Nanobody design against an actinomycete AIM24 family protein

The target is an AIM24 family protein from Actinomycetes: MDLNLRGQSVTRVCFDATLTFLTSEDYEVRVETDASIQVPGGDLVLFGPESPGAAAVQLVSLVHDAVASAEVGSAGDLLISFESGAELAVAPNSDYEAWGLVGPSGSRVVCMPGGEIARWSEQ

The starting nanobody, numbered sequentially like the target, is: EVQLVESGGGLVQPGGSLTLSCAASGFTFKKYAMAWYRQAPGKKRELVAYIWSSGGDRYMKSVKGRFTISRDNAKNSVYLQMNSLRAEDTAVYYCAALSVDDPPPYWGQGTLVTVSS

Backbone model:
């Protein structure tokens, strides 16, 4: 499943109750489960929904990077590849929503518990 | 007392197939992402594939479409199915357990895969 974010850049990375990315087209990506980040030349770094931990520097480096692709795997996992060569991956979660995407007109995509994808059209 | 024991390495012809296995003990397996790394002579160890505890698998570009990682949480085991093997796949393959909380990863001792005609 393609989320159609190609060409948008990350304009903000927010660390609060969860990790949130904002894009240049006002999309919001919410990360609520275990995830990984790998920047070019770096090691794979895992992080959780409570804190970026050791991934903080790599996640901040995504600001101004452009999305090369944003895809949903068969297990409901999220992969965002960036033009820099960085990759962000989000695990599905059996008990809770793992991630979500909200568009500027109210469209939504949510990874439900167990990895099933729910979608709502804008109104 | 953490143990990761790899098996299934050996000599195989180019174009052949091989299945690696890794049996884990001494930790809560289902809470870890599991990975395969490999190290060829004279090169740095590199990530080959990893799989989240709840599903979702990732591969390095050169093995995508040829290798498949899988896990069985009931057996505390992770597998790497390697198809269409090439000489460049020759390496020691390491099983690793990756944690969100505190690194470093747990590592196995490795199993040698040799792809040669």
């Amino acid at each position: 499943m393609d989320l159609n974010l190609r060409g948008q850049s990350v304009t903000r990375v927010c660390f609060d109750a969860t990790l949130t990315f904002l894009t240049s087209e006002d999309y919001e990506v919410r990360v609520e489960t275990d995830a990984s980040i790998q920047v070019p030349g770096g090691d794979l770094v895992l992080f959780g929904p409570e804190s970026p931990g050791a991934a903080a520097v790599q996640l901040v480096s995504l600001v101004h990077d452009a999305v090369a692709s944003a895809e949903v795997g068969s297990a409901g996992d999220l992969l965002i590849s960036f033009e820099s060569g960085a990759e962000l991956a989000v695990a599905p979660n059996s008990d809770y929503e793992a991630w979500g995407l909200v568009g500027p007109s109210g469209s939504r995509v949510v990874c439900m518990p167990g990895g099933e994808i729910a979608r709502w059209s804008e109104q | 007392e953490v143990q990761l024991v790899e098996s299934g390495g050996g000599l195989v012809q180019p174009g052949g197939s091989l299945t690696l296995s890794c049996a884990a003990s001494g930790f809560t397996f289902k809470k870890y992402a599991m990975a395969w790394y490999r190290q060829a002579p004279g090169k740095k160890r590199e990530l080959v594939a990893y799989i989240w505890s709840s599903g979702g698998d990732r591969y390095m570009k050169s093995v995508k479409g040829r290798f498949t990682i899988s896990r069985d949480n009931a057996k505390n085991s992770v597998y790497l199915q390697m198809n269409s093997l090439r000489a460049e796949d020759t390496a020691v393959y390491y099983c690793a357990a990756l944690s969100v909380d505190d690194p470093p990863p747990y590592w196995g001792q490795g199993t040698l895969v040799t792809v040669s005609s």

All structures and binding effects described here are computed, and however plausible, none has been measured.

The first candidate combines G55V and D57L in CDR2 with S99T in CDR3. In the starting binder, Gly55 grazes target Ala75 and Pro92, Asp57 has no steady partner, and Ser99 brushes target Leu46. The set is predicted to be very harmful. No reliable bound arrangement emerges, so contacts cannot show which swap is responsible. The starting design remains the parent, the best design so far and the one each candidate is built on and compared with.

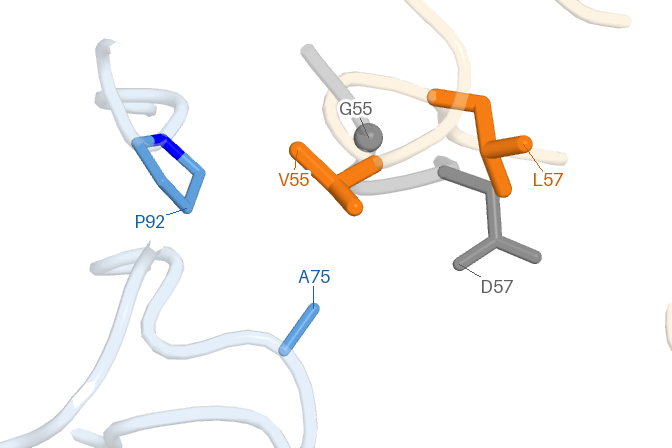
Binder swaps G55V and D57L near target Ala75 and Pro92, with old side chains gray, new ones orange and target residues blue. Dashes in these pictures mark polar contacts in a single prediction; the text counts only contacts that most of the models share.

Next come W52Y, G56L and V100R. Binder Trp52 lies across target Asp34, Ala35, Ser36, Leu46 and Ala91, while Gly56 skims target Ala75 and Asp77. In CDR3, Val100 rests against target Asp34, Leu46, Phe47 and Gly48. The swaps are expected to reduce affinity sharply, and the binder cannot be placed with confidence. Shrinking a broad aromatic ring while putting a charge on a largely nonpolar patch may disrupt two contact areas at once.

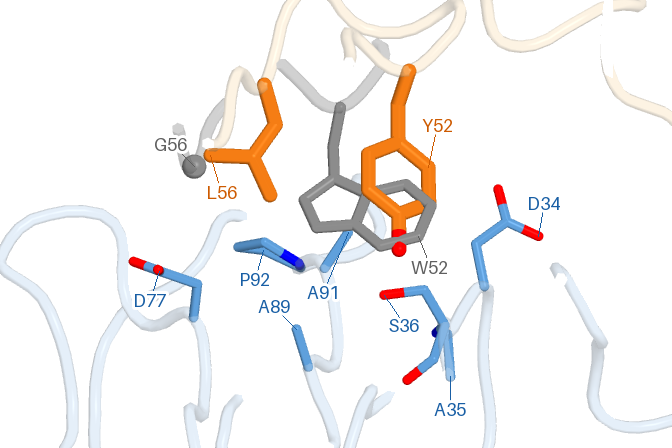
W52Y and G56L with target Asp34, Ala35, Ser36, Asp77 and Ala91.

Another candidate joins A33S in CDR1 to W52F and G56S. Binder Ala33 just reaches target Leu46, which Trp52 also covers, and Gly56 lightly meets target Ala75 and Asp77. This combination is predicted to destabilize the complex greatly, leaving no dependable pose. Phenylalanine, like tyrosine, may be too small to replace tryptophan, although neither is tested alone.

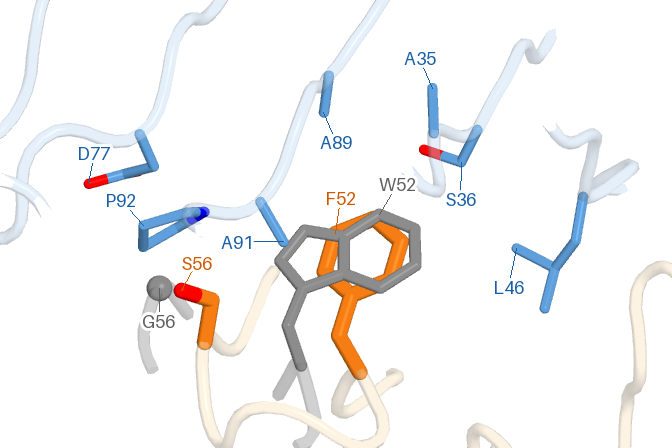
W52F and G56S beside target Ala35, Ser36, Leu46 and Asp77.

G55V is then tried by itself, replacing the CDR2 glycine that grazes target Ala75 and Pro92. A large reduction in affinity is expected. The valine does pack against both target residues, but binder Ser54 loses its packing on target Pro92. Glycine allows backbone shapes that a branched residue resists, so the added contact may come at the price of a distorted loop.

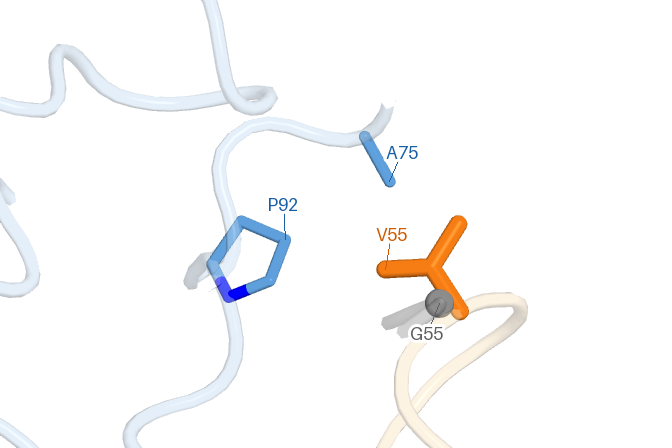
G55V next to target Ala75 and Pro92.

The swaps G56R, D57V and R58W rewrite three consecutive CDR2 positions. Binder Gly56 sits at the edge of target Ala75 and Asp77, Asp57 makes no lasting contact, and Arg58 leans on target Leu79. Together they are predicted to be severely harmful. There is no trustworthy pose to inspect, though two bulky newcomers could be hard for this short loop to accommodate.

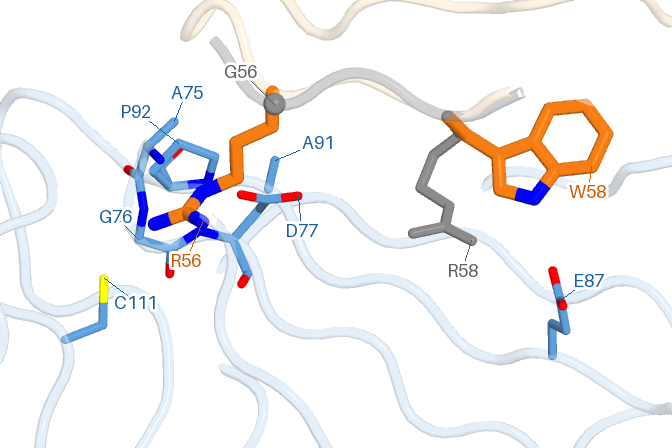
G56R and R58W laid onto the parent's pose, near target Ala75, Asp77 and Glu87.

In the same loop, a candidate carries S54D, G56A and D57R. Binder Ser54 packs against target Pro92 and hydrogen-bonds to its backbone, whereas Gly56 makes only glancing contact and Asp57 nothing steady. The prediction is a strongly destabilized complex with no clear binding geometry. Aspartate's side chain normally cannot donate a hydrogen bond as serine's does, which might contribute.

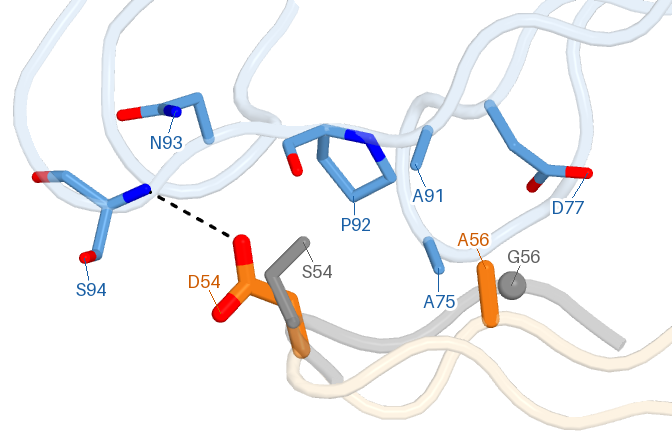
S54D and G56A with target Ala75, Asp77, Pro92 and Asn93.

G55Y puts an aromatic ring where the binder's glycine brushes target Ala75 and Pro92. It is expected to reduce affinity steeply, and its placement on the target is uncertain. Since valine and tyrosine differ in shape yet each is costly alone, the position probably depends on glycine's small size or backbone freedom.

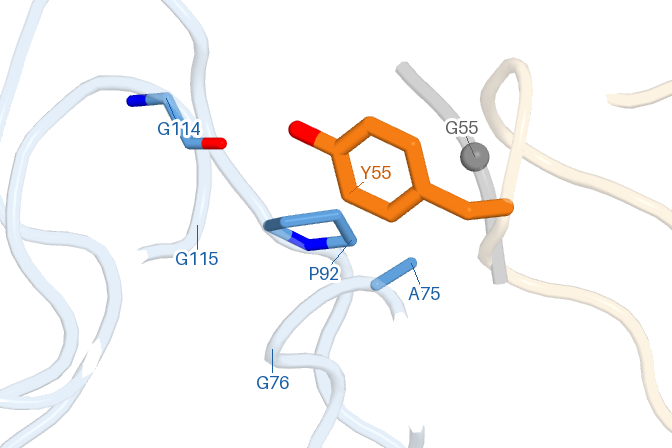
G55Y overlaid on the parent's pose, with target Ala75, Gly76 and Pro92.

The neighboring binder glycine, which skims target Ala75 and Asp77, receives the single swap G56I. This is predicted to be harmful, though less so than the swaps at position 55. Isoleucine settles against target Ala75, Asp77, Ala91 and Pro92, while binder Ser54 again loses its packing on that proline. The new side chain may gain its contacts by displacing a useful neighbor.

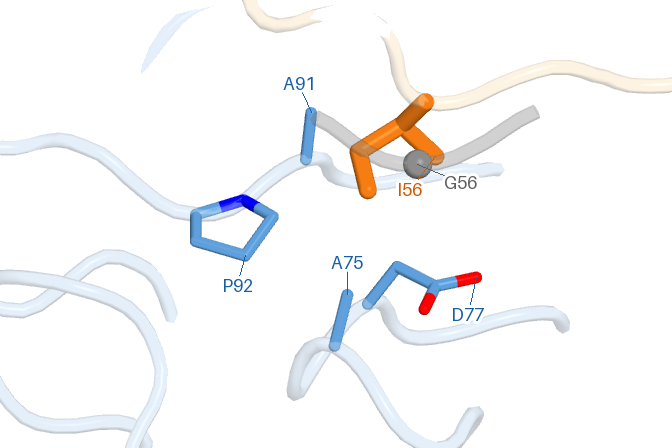
G56I among target Ala75, Asp77, Ala91 and Pro92.

Y50E, G55L and S99M arrive together. Binder Tyr50, in CDR2, hydrogen-bonds to target Ser36 and lies against target Leu44. Gly55 grazes target Ala75 and Pro92, and Ser99 grazes target Leu46. The trio is predicted to destabilize the complex severely. No convincing pose remains. Losing Gly55 could be enough, judging by the single swaps, and glutamate also lacks the ring that covered the target leucine.

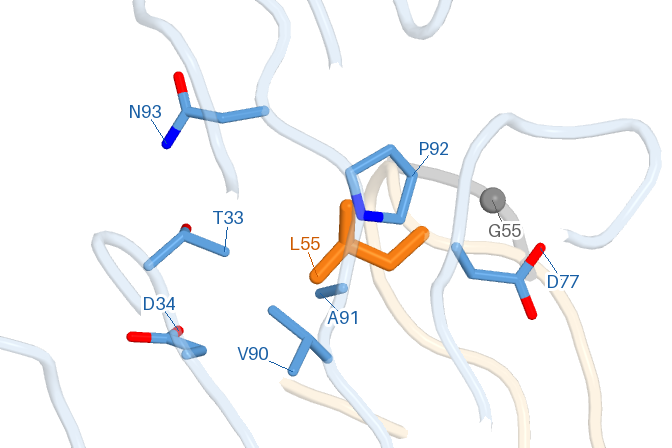
G55L superposed on the parent's pose, near target Asp34, Asp77, Ala91 and Pro92.

The next set is Y50W, S54M and G56R. Binder Tyr50 and Ser54 supply hydrogen bonds to target Ser36 and the target Pro92 backbone, respectively, and Gly56 lies lightly against target Ala75 and Asp77. Affinity is expected to fall greatly, with no well-defined complex. Removing both hydroxyl groups while enlarging all three residues plausibly spoils the fit of CDR2.

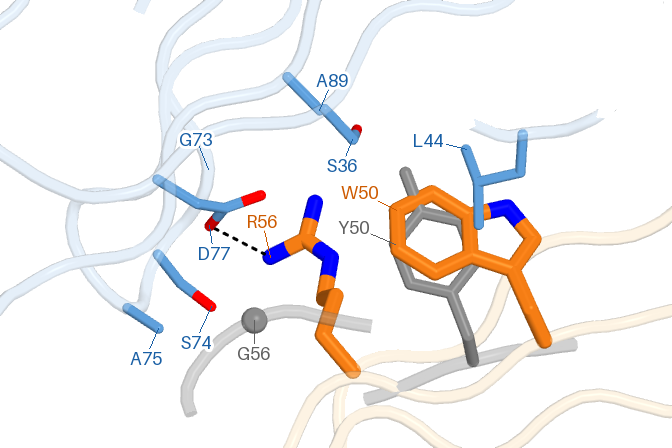
Y50W and G56R with target Ser36, Leu44, Ala75 and Asp77.

A33V enlarges the CDR1 alanine that just reaches target Leu46. The swap is predicted to be helpful. Valine now packs against that leucine, and its two extra methyl groups probably fill a gap beside a hydrophobic side chain on a target strand. This candidate becomes the parent, carrying Val33 forward.

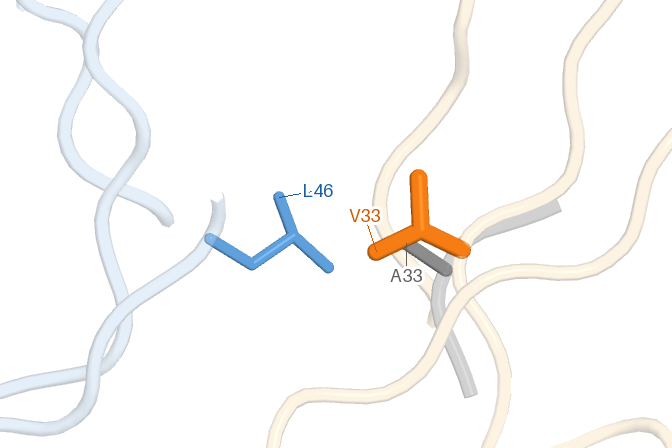
A33V beside target Leu46.

On this background come V33Y, D57K and R58K. In the new parent, Val33 contacts target Leu46, Asp57 brushes target Asp77, and Arg58 forms a salt bridge with that same aspartate while resting on target Leu79. The result is predicted to be very harmful, and no pose can be assigned reliably. Tyrosine may overfill the space that valine fits, but the two lysines cannot be ruled out as causes.

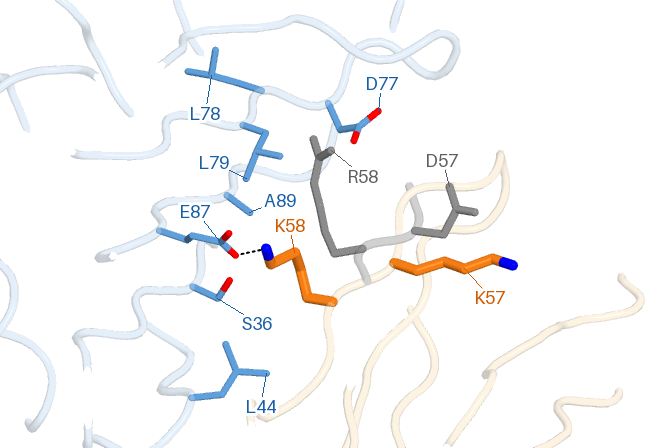
R58K and D57K near target Asp77, Leu79 and Glu87.

The following candidate combines G56V and R58N with H98 in place of leucine, the CDR3 swap L98H. Binder Gly56 skims target Ala75 and Asp77, Arg58 pairs with target Asp77 and touches target Leu79, and Leu98 makes only faint contact with target Leu44 and Leu46. These swaps are expected to enhance affinity. His98 packs against both leucines and hydrogen-bonds to the backbone of target Leu44. Val56 rests on target Asp77, while Asn58 gives up the salt bridge and merely grazes target Leu79 and Ala89.

The binder's framework also joins in: Tyr37 packs against target Asp43 and hydrogen-bonds to the target Leu44 backbone, and Arg45 forms a salt bridge with target Asp43. In exchange, binder Trp52 loses target Ser36 and Leu46, and binder Ser54 loses its hydrogen bond. The new polar network appears to outweigh those losses, with histidine offering both a flat packing face and a hydrogen-bonding nitrogen, but no swap can be credited alone. All three pass into the new parent.

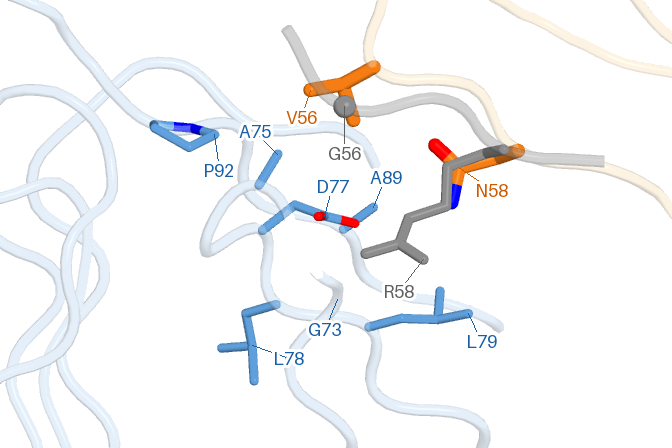
R58N and G56V with target Ala75, Asp77, Leu79 and Ala89.

V33M, W52M and V100R then alter three nonpolar contacts. Binder Val33 meets target Leu46, Trp52 covers target Asp34, Ala35 and Ala91, and Val100 lies on target Asp34, Leu46 and Phe47. Strong destabilization of the complex is predicted. Met33 keeps the leucine contact, but Met52 retains only target Ala91, and Arg100 moves to target Tyr96. The pose shifts, breaking the contacts of binder Tyr37 and Arg45 and bringing binder Glu46 close to the like-charged target Asp43. Binder Leu47 and Tyr50 pick up target Leu46, apparently too little to replace the lost anchors.

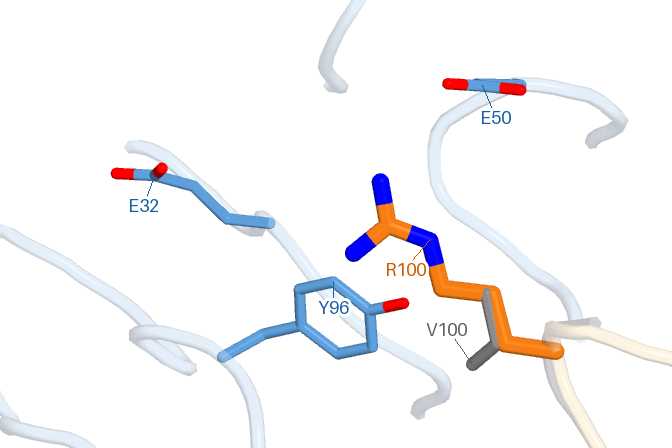
V100R with target Glu32, Glu50 and Tyr96, the parent laid onto the candidate's pose.

K30S and K31D in CDR1, along with D57T, change binder residues that have no steady target contact. They are predicted to be harmless, with no clear benefit. The replacements likewise stay out of contact, which probably explains why such changes in charge are tolerated. Binder Pro103 gains a contact with target Ala54, but the parent is kept.

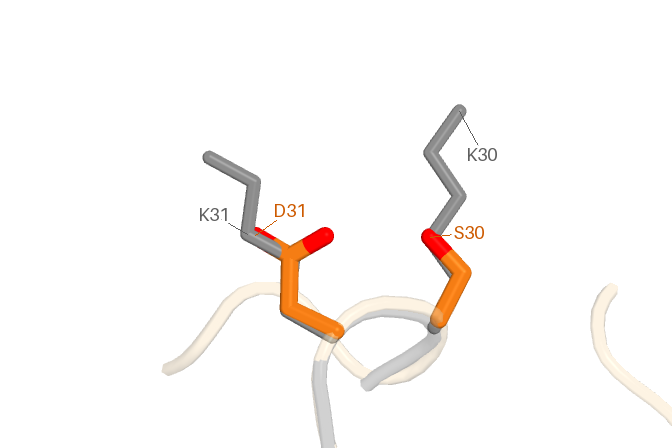
K30S and K31D, with no target residue close enough to draw.

Another candidate introduces isoleucines through V33I, N58I and H98I. Binder Val33 touches target Leu46, Asn58 grazes target Leu79 and Ala89, and His98 contacts target Leu44 and Leu46, hydrogen-bonding to the former's backbone. The set is expected to reduce affinity greatly. Ile33 and Ile98 both reach target Leu46, and Ile58 skims target Glu87 and Ala89, but position 98 loses both its packing and its bond to target Leu44. That loss is a likely cause, though not isolated, and a new hydrogen bond from binder Lys44 to the target Gly41 backbone does not appear to compensate.

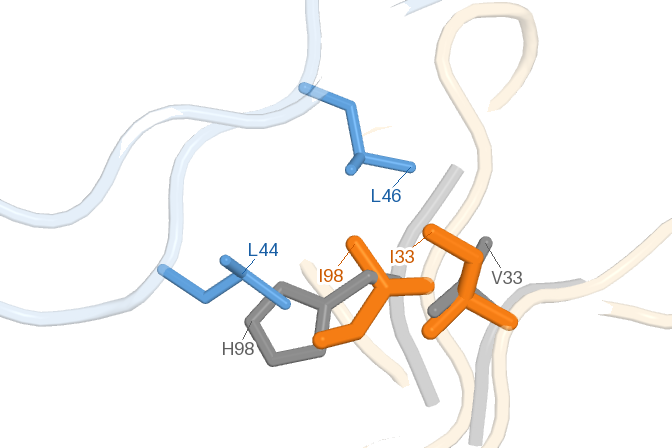
H98I and V33I beside target Leu44 and Leu46.

S53T adds a methyl group to a CDR2 serine with no lasting target contact. Predicted affinity is essentially unchanged. Threonine also finds no partner, which may be why it matters little, despite new contacts of binder Trp52 with target Ser36 and binder Pro103 with target Ala54. The swap is not carried forward.

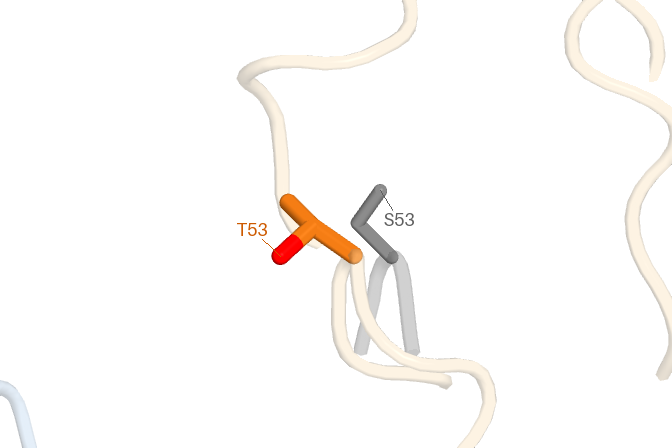
S53T, with no target residue within drawing range.

The best design overall carries A33V, G56V, R58N and L98H. Its interface is modelled with confidence, and it is predicted to form a far more stable complex than the starting nanobody: EVQLVESGGGLVQPGGSLTLSCAASGFTFKKYVMAWYRQAPGKKRELVAYIWSSGVDNYMKSVKGRFTISRDNAKNSVYLQMNSLRAEDTAVYYCAAHSVDDPPPYWGQGTLVTVSS

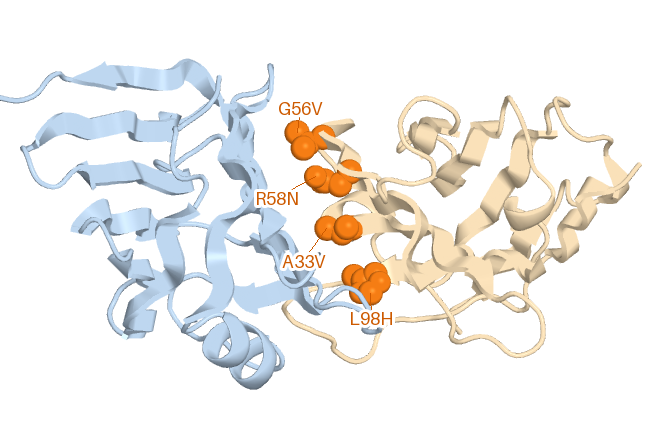
The final complex, with the target pale blue, the binder pale orange and side chains that differ from the start as orange spheres.

The predictions favor a binder that covers target Leu44 and Leu46 with closely fitting side chains and adds polar bonds around them. On the binder, that means compact hydrophobic residues at 33 and 100, with valine at 33 the only gain traced to a single swap. It also means His98 and framework Tyr37 to bond with the target Leu44 backbone, and Arg45 to pair with target Asp43. Binder Trp107 packs against that aspartate, and binder Leu47 against target Gln38 and Leu44. In CDR2, the favored pattern is Tyr50 bonding to target Ser36, a broad Trp52 over target Asp34, Ala35 and Ala91, and glycine at 55.

The clearest thing to avoid is a bulky side chain at binder position 55. Position 56 is less settled: isoleucine alone is predicted to be harmful, while valine belongs to a helpful combination. Replacing binder Tyr50, Trp52 or His98, putting arginine at 100, or going larger than valine at 33 also looks unfavorable, though only on the evidence of combined swaps. Binder positions 30, 31, 53 and 57 accept at least some polar replacements, with little predicted effect on affinity.